Mutating a minibinder against a family 4 glycosyltransferase

How could a small protein grip a surface that mixed greasy side chains with charges and the exposed backbone of a strand? Nonpolar groups gain from burial, while polar groups need partners to replace the water they give up. That was the problem posed by this site on a glycosyltransferase family 4 protein from Actinomycetes. Nothing was measured at the bench, and every structure and effect described here came from computational prediction.

The target sequence: MADDEERHEVRVLQVLGSSAGGVARHVAQVAAGGAGRGWRVLVAGPAALADRLVPPGSGVTFAPVEITDRPGRGDVASVRRLAVLARDADVVHAHGLRAGALAVLAVRGDLRTRGRPAVVVTL

The starting binder, 65 residues long: MDEELERIFEKALKEVEREIKERIAAGESAAEKLKEFGMKIYFEGNPKIAFEYIKFLIEELKKEQ

A model of the two together, with the target as the first chain:
């Protein structure tokens, strides 16, 4: 925040896992809505859903992060990736319990993000 | 990597999941509005920023109606 004092745009990181195909349209609308407000919006989610989440011309960007429904070795890597992405966010919005838990853990566990972004989880 | 480290990490993740479920049961005015759209909400961090974002979400959900 201190190194971004002259920045006036809101930055939002949207997070969803591989089982979130049923909410992909909702995520895409929310992301595009934020972009329409002049916010910088990044969607972190499964590569298989990228075209649905970030249609061409939407003004939203995409970063592949794979989050599955089951605990696994990939969770550590996903948390580390989310922490890096969250460093530039004012808001981290995660869709679903598992994506939410990983996002919360990522923000809490990184000194650069701890207490900085608001973390919002919707189920 | 160390199986013990992985086990500790997974335990921490389960604790956060439990916290999210428990905190969702505590309703707030904005959280009650989101329930009308079938959504439950949890947040942490700066409440001013969180509430402004939640207001935005409600407006987007109205457009989906």
């Amino acid at each position: 925040m201190a190194d971004d004092e002259e920045r006036h745009e809101v930055r939002v990181l949207q997070v969803l896992g591989s089982s979130a195909g049923g909410v992909a349209r909702h995520v895409a609308q929310v992301a595009a809505g934020g972009a329409g407000r002049g916010w910088r919006v990044l969607v972190a989610g499964p590569a298989a859903l990228a075209d649905r989440l970030v249609p061409p011309g939407s003004g939203v960007t995409f970063a592949p992060v794979e989050i599955t429904d089951r605990p696994g070795r990939g969770d550590v890597a996903s948390v580390r990736r989310l922490a890096v992405l969250a460093r530039d966010a004012d808001v981290v919005h995660a869709h679903g319990l598992r994506a939410g838990a990983l996002a919360v853990l990522a923000v809490r566990g990184d000194l650069r993000t701890r207490g900085r972004p608001a973390v919002v989880v919707t189920l | 990597m160390d199986e013990e480290l992985e086990r500790i990490f997974e335990k921490a993740l389960k604790e956060v999941e439990r916290e999210i479920k428990e905190r969702i049961a505590a309703g707030e005015s904005a959280a009650e509005k989101l329930k009308e759209f079938g959504m439950k909400i949890y947040f942490e961090g700066n409440p001013k920023i969180a509430f402004e974002y939640i207001k935005f979400l409600i407006e987007e959900l109205k457009k989906e109606q």

The binder laid its first helix against the target around Ala101 and Leu105, paired a strand with target residues 119 to 123, and set its third helix near target Trp39 and His93. Each mutant was compared with the parent sequence, the best design up to that point. Mutations always refer to the binder.

1. Tyr42Val and Glu44Lys altered the strand, and Ala50Tyr a helix residue that grazed the target. Tyr42 and Glu44 had bonded to the target's backbone and to its Arg108. Predicted binding was far weaker. Those bonds vanished and strand pairing loosened, perhaps partly because lysine faced a like charge.

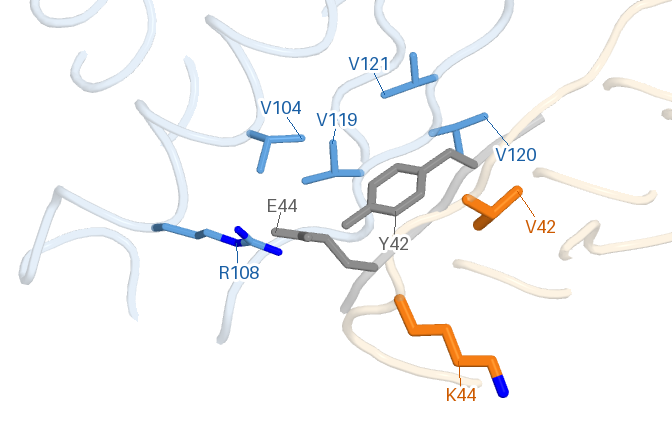
Tyr42Val and Glu44Lys near target Arg108 and Val119 to Val121, with old side chains gray, new ones orange and target residues blue. Dashes in these pictures mark polar contacts in a single prediction; the text counts only contacts that most of the models share.

2. Glu10His replaced a first-helix acid near target Asp75. Tyr53Phe removed a hydroxyl that bonded to target Gln14 and His93 in a pocket lined by Val12, Trp39, Val91 and Val120. Predicted affinity increased, and this became the parent sequence. His10 hydrogen-bonded to Asp75, plausibly relieving repulsion, while Phe53 filled the same pocket without the polar bonds.

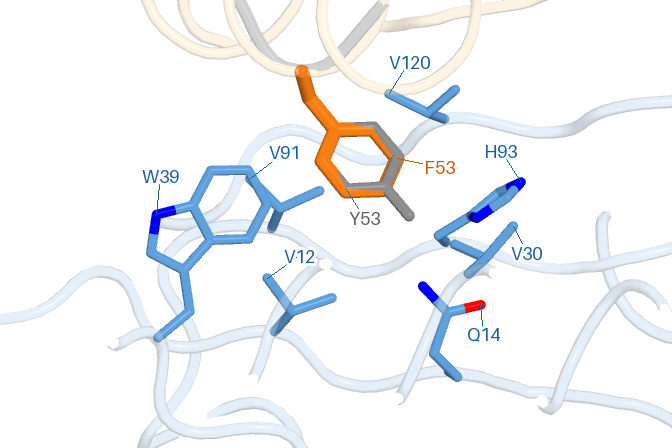
Tyr53Phe among target Val12, Gln14, Trp39, Val91, His93 and Val120.

3. Phe9Ile, Val16Ile and Glu32Lys came next. Phe9 had covered the target from Val76 to Leu105, Val16 had met Ala101 and Val104, and Glu32 had no steady partner. The modelled interaction got stronger, so all three were kept. Ile9 touched less, but Ile16 added target Leu105, suggesting that redistributed bulk helped the helix settle.

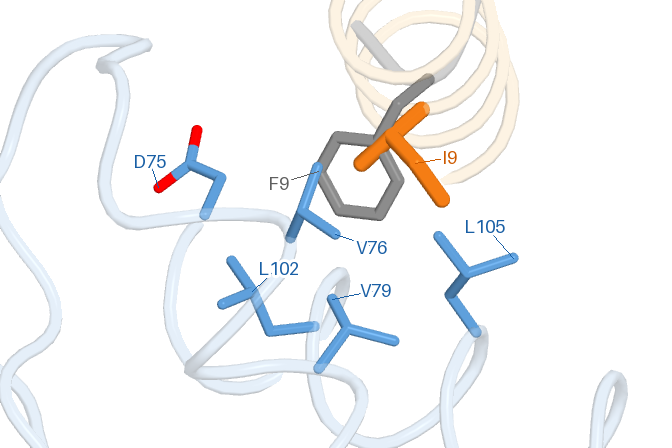
Phe9Ile beside target Asp75, Val76, Val79, Leu102 and Leu105.

4. Leu5Val shortened a residue resting on target Val76, and Ile49Phe enlarged one on Ala118. Predicted binding stayed about the same, and the parent sequence stood. Val5 kept its partner, while Phe49 reached target Arg7, Asp90 and Val91, a partly charged patch that may have offered a ring little reward.

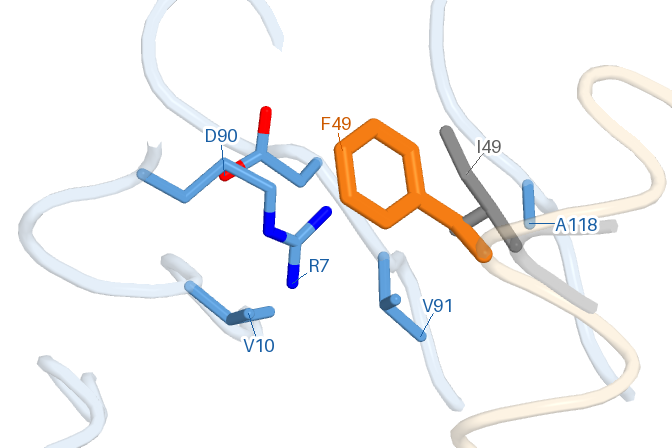
Ile49Phe near target Arg7, Asp90, Val91 and Ala118.

5. Glu19Arg and Glu59Leu removed acids paired with target Arg108 and Arg37, respectively, and Phe53Asn changed the pocket residue. Together they were predicted to impair binding severely. The binder shifted, and none of the new side chains held a steady contact. Lost salt bridges and a vacated pocket were both likely costs.

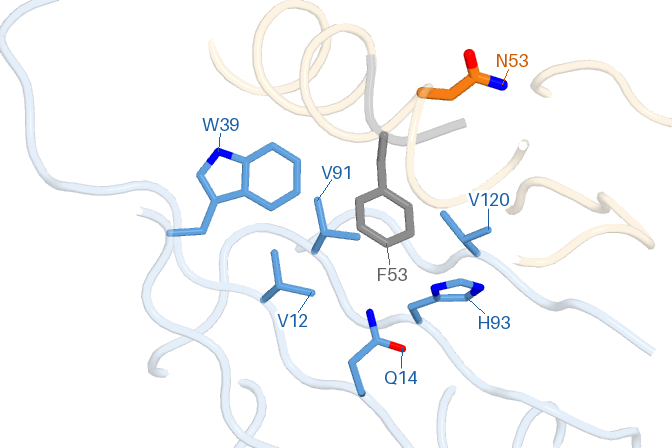
Phe53Asn with target Val12, Trp39, Val91, His93 and Val120.

6. Ile20Ser changed a first-helix residue lying on target Leu97, and Phe53His changed the pocket ring. Predicted affinity decreased sharply. Ser20 only brushed Leu97, and His53 bonded to target His93 but lost Trp39. Both mutations put polar groups on greasy surface, which probably cost more than the new bond repaid.

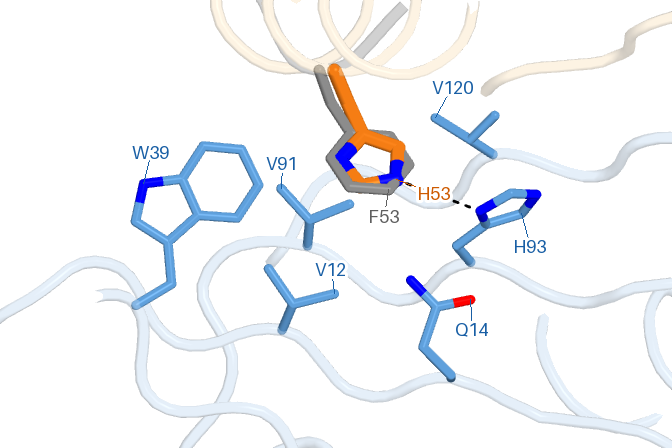
Phe53His among target Val12, Trp39, Val91, His93 and Val120.

7. Leu13Met changed a helix residue touching target Asp75, Ala101, Leu102 and Leu105, while Lys40Asp changed a strand residue bonded to the backbone of Leu123. Predicted binding was stronger, and both were carried forward. Met13 lay against target Leu97 and Arg98, perhaps thanks to its flexible chain. Asp40 kept the backbone bond and nestled against Leu123.

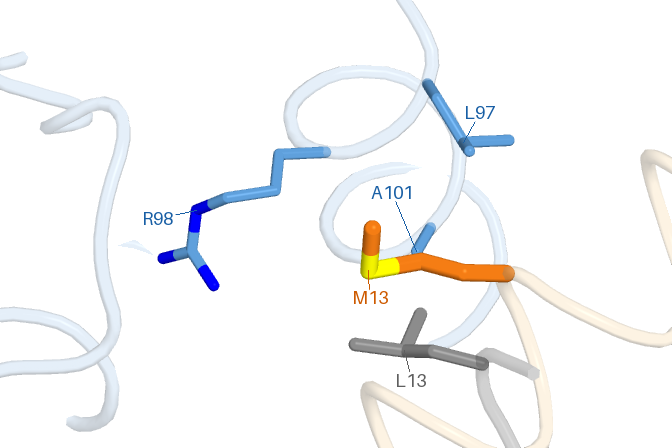
Leu13Met near target Leu97, Arg98 and Ala101, with the old binder overlaid on the new pose.

8. Glu6Asp, Met13Phe and Glu15Ser all fell in the first helix, where the old residues met target Pro71, the Leu97 patch and Arg108, respectively. The modelled interaction got much weaker. Asp6 left Pro71, Phe13 turned toward Leu102 and Leu105, and Ser15 lost the salt bridge. The ring may have disturbed the seating of the helix.

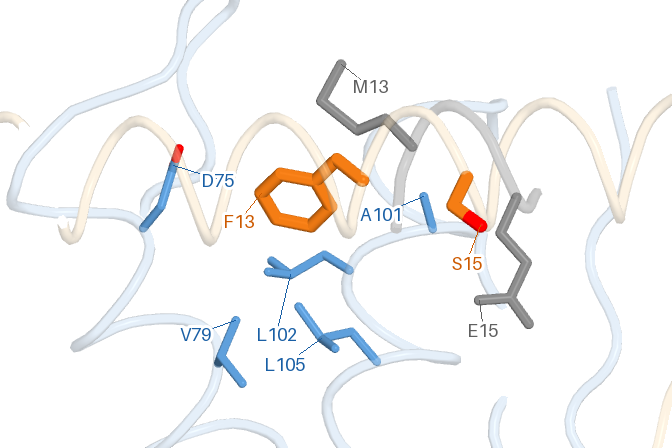
Met13Phe and Glu15Ser with target Asp75, Ala101, Leu102 and Leu105, the old binder overlaid on the new pose.

9. Asn46Gln lengthened a loop residue skimming target Ala118, and Phe53Trp enlarged the pocket ring. Predicted affinity fell steeply. Yet Gln46 bonded to the backbone of target Gly115 and Arg116, and Trp53 added Val30 and a bond to His93. These contacts did not explain the loss, though crowding was possible.

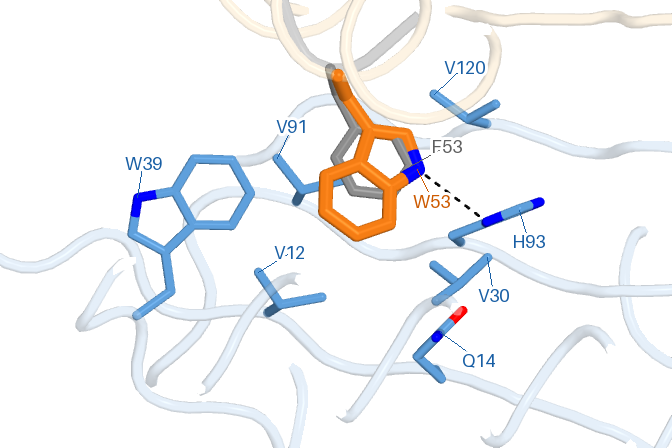
Phe53Trp among target Val12, Val30, Trp39, Val91, His93 and Val120.

10. Ile20Met replaced a residue now resting on target Leu123, and Glu64Arg reversed a charge beside His26 and Gln29. Predicted binding was weaker. Met20 moved onto target Leu97, Gly100, Ala101 and Val121, and Arg64 bonded to both His26 and Gln29, so the contacts offered no clear cause.

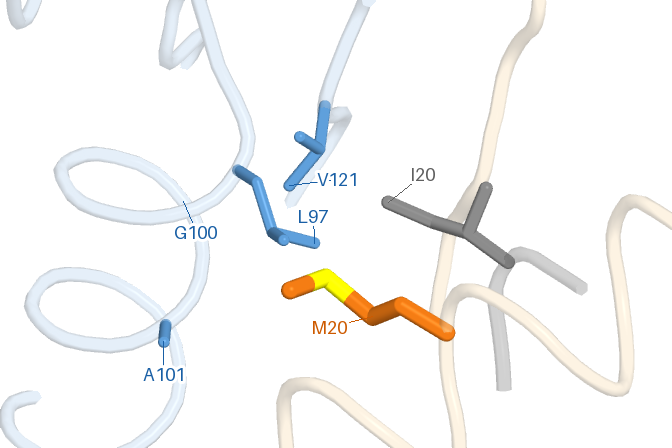
Ile20Met near target Leu97, Gly100, Ala101 and Val121, with the old binder overlaid on the new pose.

11. Tyr42Arg changed the strand residue paired with target Val121, and Glu59Leu again removed the partner of Arg37. The pair was predicted to impair binding greatly. Arg42 lost both the backbone bond and the contact with Val121, and Leu59 hardly reached Arg37. Either loss could have been responsible.

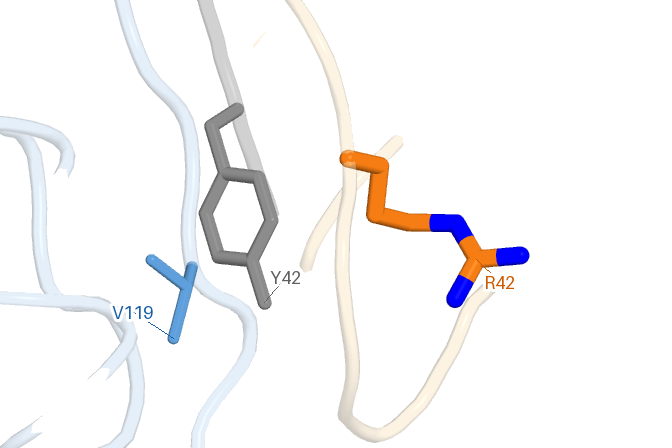
Tyr42Arg near target Val119, with the old binder overlaid on the new pose.

12. Phe43Tyr added a hydroxyl to a strand ring on target Val120, and Ile49Leu reshaped the residue on Ala118. These were predicted to improve binding and entered the parent sequence. Tyr43 stayed on Val120, while Leu49 moved to target Asp90. Phe49 had also reached Asp90 without a net gain, so the reason remained unclear.

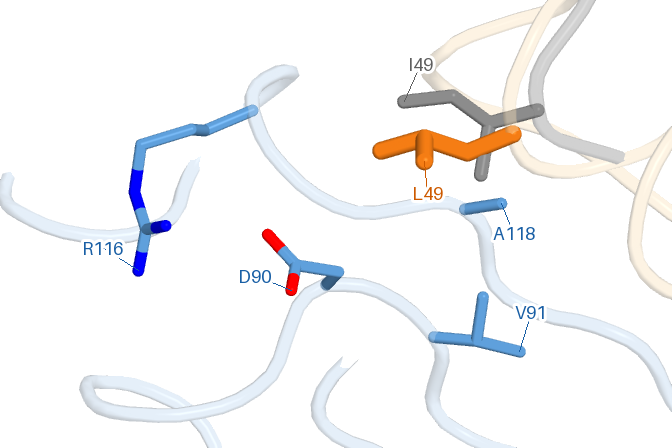
Ile49Leu near target Asp90, Val91, Arg116 and Ala118.

13. Ala50Leu enlarged a residue at the fringe of target Ala118. Phe56His changed a third-helix ring lying across target Val30, Gly33, Gly34, Arg37 and Trp39. Predicted affinity decreased greatly. Leu50 found little to touch, and His56 gained hydrogen bonds but lost Gly34. The flat surface left by the glycines may have suited a nonpolar ring better.

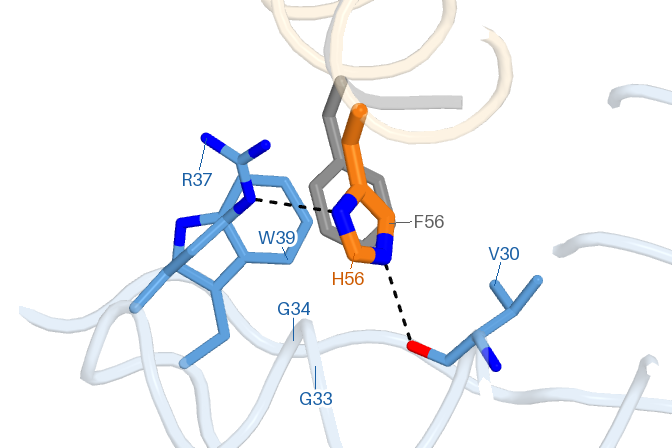
Phe56His against target Val30, Gly33, Gly34, Arg37 and Trp39.

14. Tyr42Glu replaced the ring on target Val121, and Glu52Asp shortened a helix residue that grazed Val10 and Trp39. The modelled interaction got far weaker. Asp52 lost touch, and Glu42 kept its backbone bond but no longer covered Val121, suggesting that strand pairing alone was not enough there.

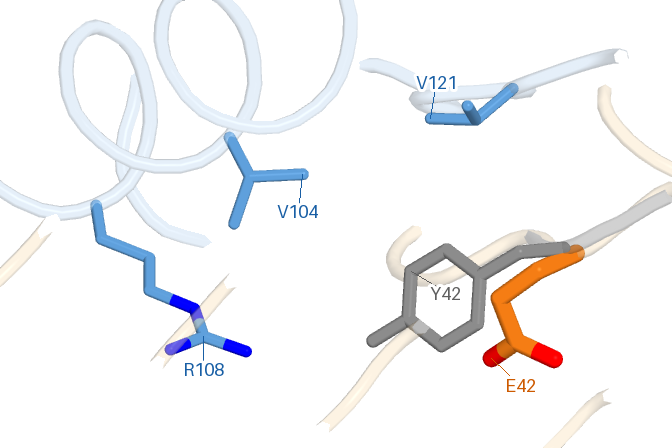
Tyr42Glu near target Val104, Arg108 and Val121.

15. Gly38Leu changed a loop residue near target Leu123, Glu44Pro replaced a partner of Val119 and Arg108, and Phe53Ala trimmed the pocket ring. Predicted binding was far weaker, and the binder could not be placed reliably. Proline lacks the amide hydrogen used in strand pairing and alanine could hardly fill the pocket, so either might have contributed.

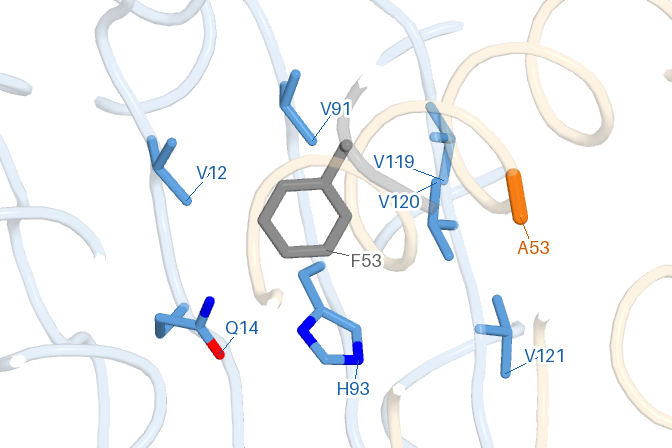
Phe53Ala near target Val12, Val91, His93 and Val120, with the mutant overlaid on the earlier design's pose.

16. Ala12Phe enlarged a first-helix residue against target Ala101 and Leu105, and Phe56Trp enlarged the ring over Gly33 and Gly34. Predicted affinity dropped a long way. Phe12 lost Ala101, while Trp56 kept the same partners. One or both may have been too bulky for closely fitting helices.

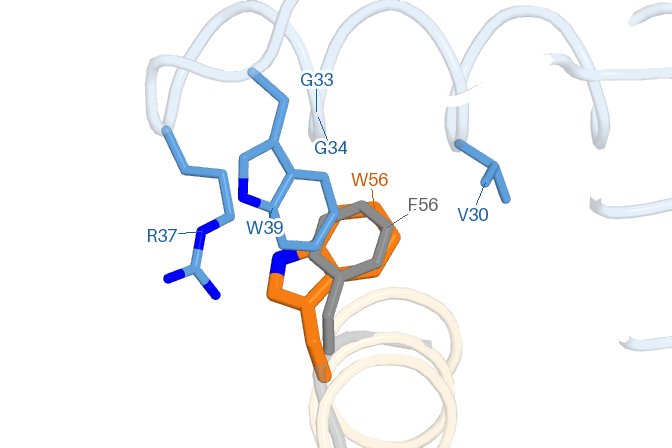
Phe56Trp against target Val30, Gly33, Gly34, Arg37 and Trp39.

17. Ile9Phe and Met13Leu restored starting residues where the parent met target Leu102 and Leu97, respectively, and Met39Asn changed a loop residue on Thr122. The modelled interaction weakened greatly. Phe9 turned toward target Val76 and Val79, Leu13 left Leu97 and Arg98, and Asn39 bonded to the backbone of Leu123. Undoing earlier gains was a plausible cause, though Asn39 could have shared it.

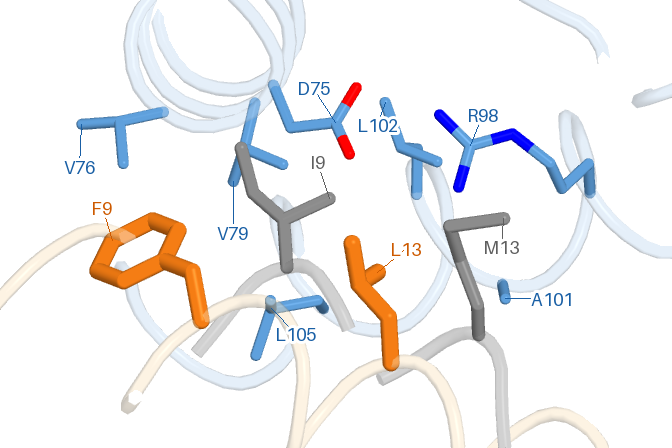
Ile9Phe and Met13Leu with target Val76, Val79, Arg98, Leu102 and Leu105, the old binder overlaid on the new pose.

18. Glu6Ile removed an acid now paired with target Arg98, and Asn46Phe changed a loop residue now bonded to the backbone of Pro117. Predicted binding was much weaker. Ile6 lay on target Arg73, and Phe46 merely skimmed the loop. The nonpolar replacements apparently did not make up for the lost polar links.

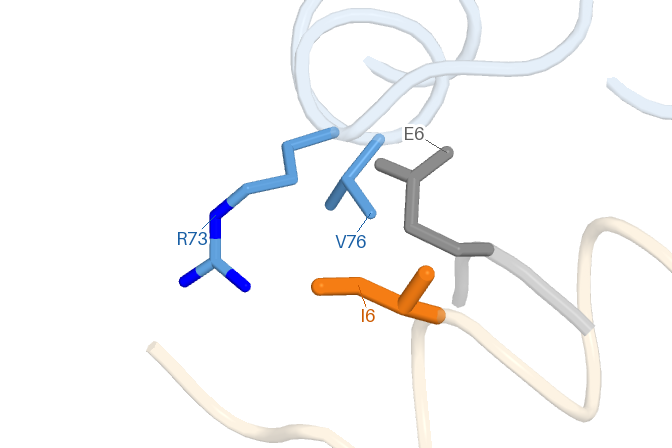
Glu6Ile near target Arg73 and Val76, with the old binder overlaid on the new pose.

19. Glu52Gln neutralized the residue at the edge of target Val10 and Trp39, and Glu60Tyr replaced one with a backbone hydrogen bond to Gln29. Predicted affinity was essentially unchanged, and neither was kept. Tyr60 settled on target Gln29 and Val30, but binder Leu61 and Glu64 lost hold of His26, perhaps an even trade.

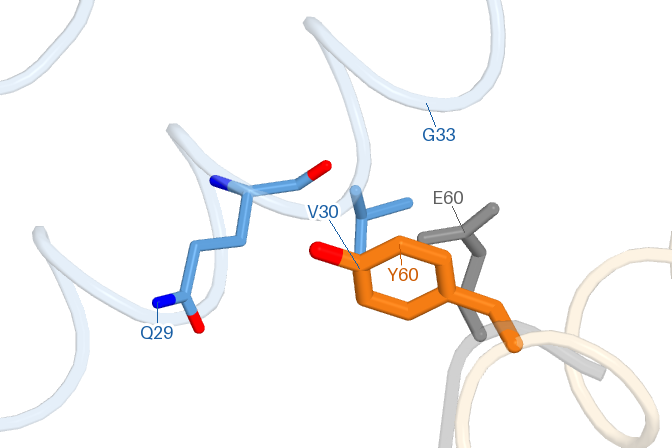
Glu60Tyr beside target Gln29, Val30 and Gly33.

The best design was mutant 12, with a confidently modelled interface and far stronger predicted binding than the start. It carried Phe9Ile, Glu10His, Leu13Met, Val16Ile, Glu32Lys, Lys40Asp, Phe43Tyr, Ile49Leu and Tyr53Phe.

Its sequence: MDEELERIIHKAMKEIEREIKERIAAGESAAKKLKEFGMDIYYEGNPKLAFEFIKFLIEELKKEQ

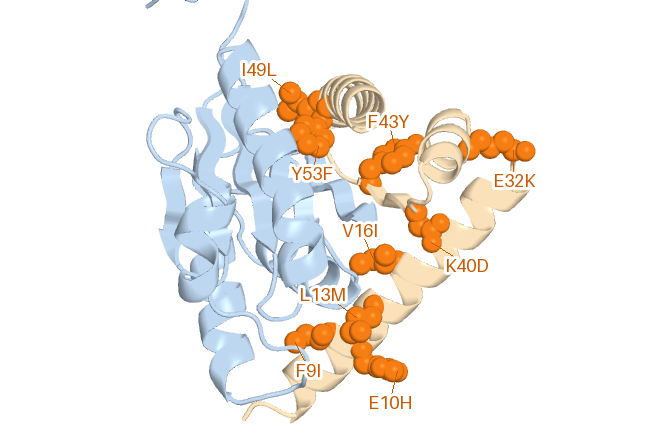
The final complex, with the target pale blue, the binder pale orange and side chains that differ from the start as orange spheres.

What did this target want? Because mutations came in groups, individual preferences remained inferences. The predictions favored phenylalanine at binder position 53, in the pocket around target Trp39 and His93, and at 56, over Gly33 and Gly34. They favored an intact strand from 40 to 44, with Tyr42 covering target Val121. Along the first helix they favored small Ala12 and nonaromatic, greasy side chains at 9, 13, 16 and 20, and around the rim, glutamates at 6, 15, 44 and 59 facing target arginines.

The predictions disfavored mutants that shrank, enlarged or added polarity to either phenylalanine, replaced Tyr42, broke strand pairing or gave up those salt bridges. Extra hydrogen bonds often failed to rescue predicted binding, and well-fitted nonpolar surface appeared to be the better guide.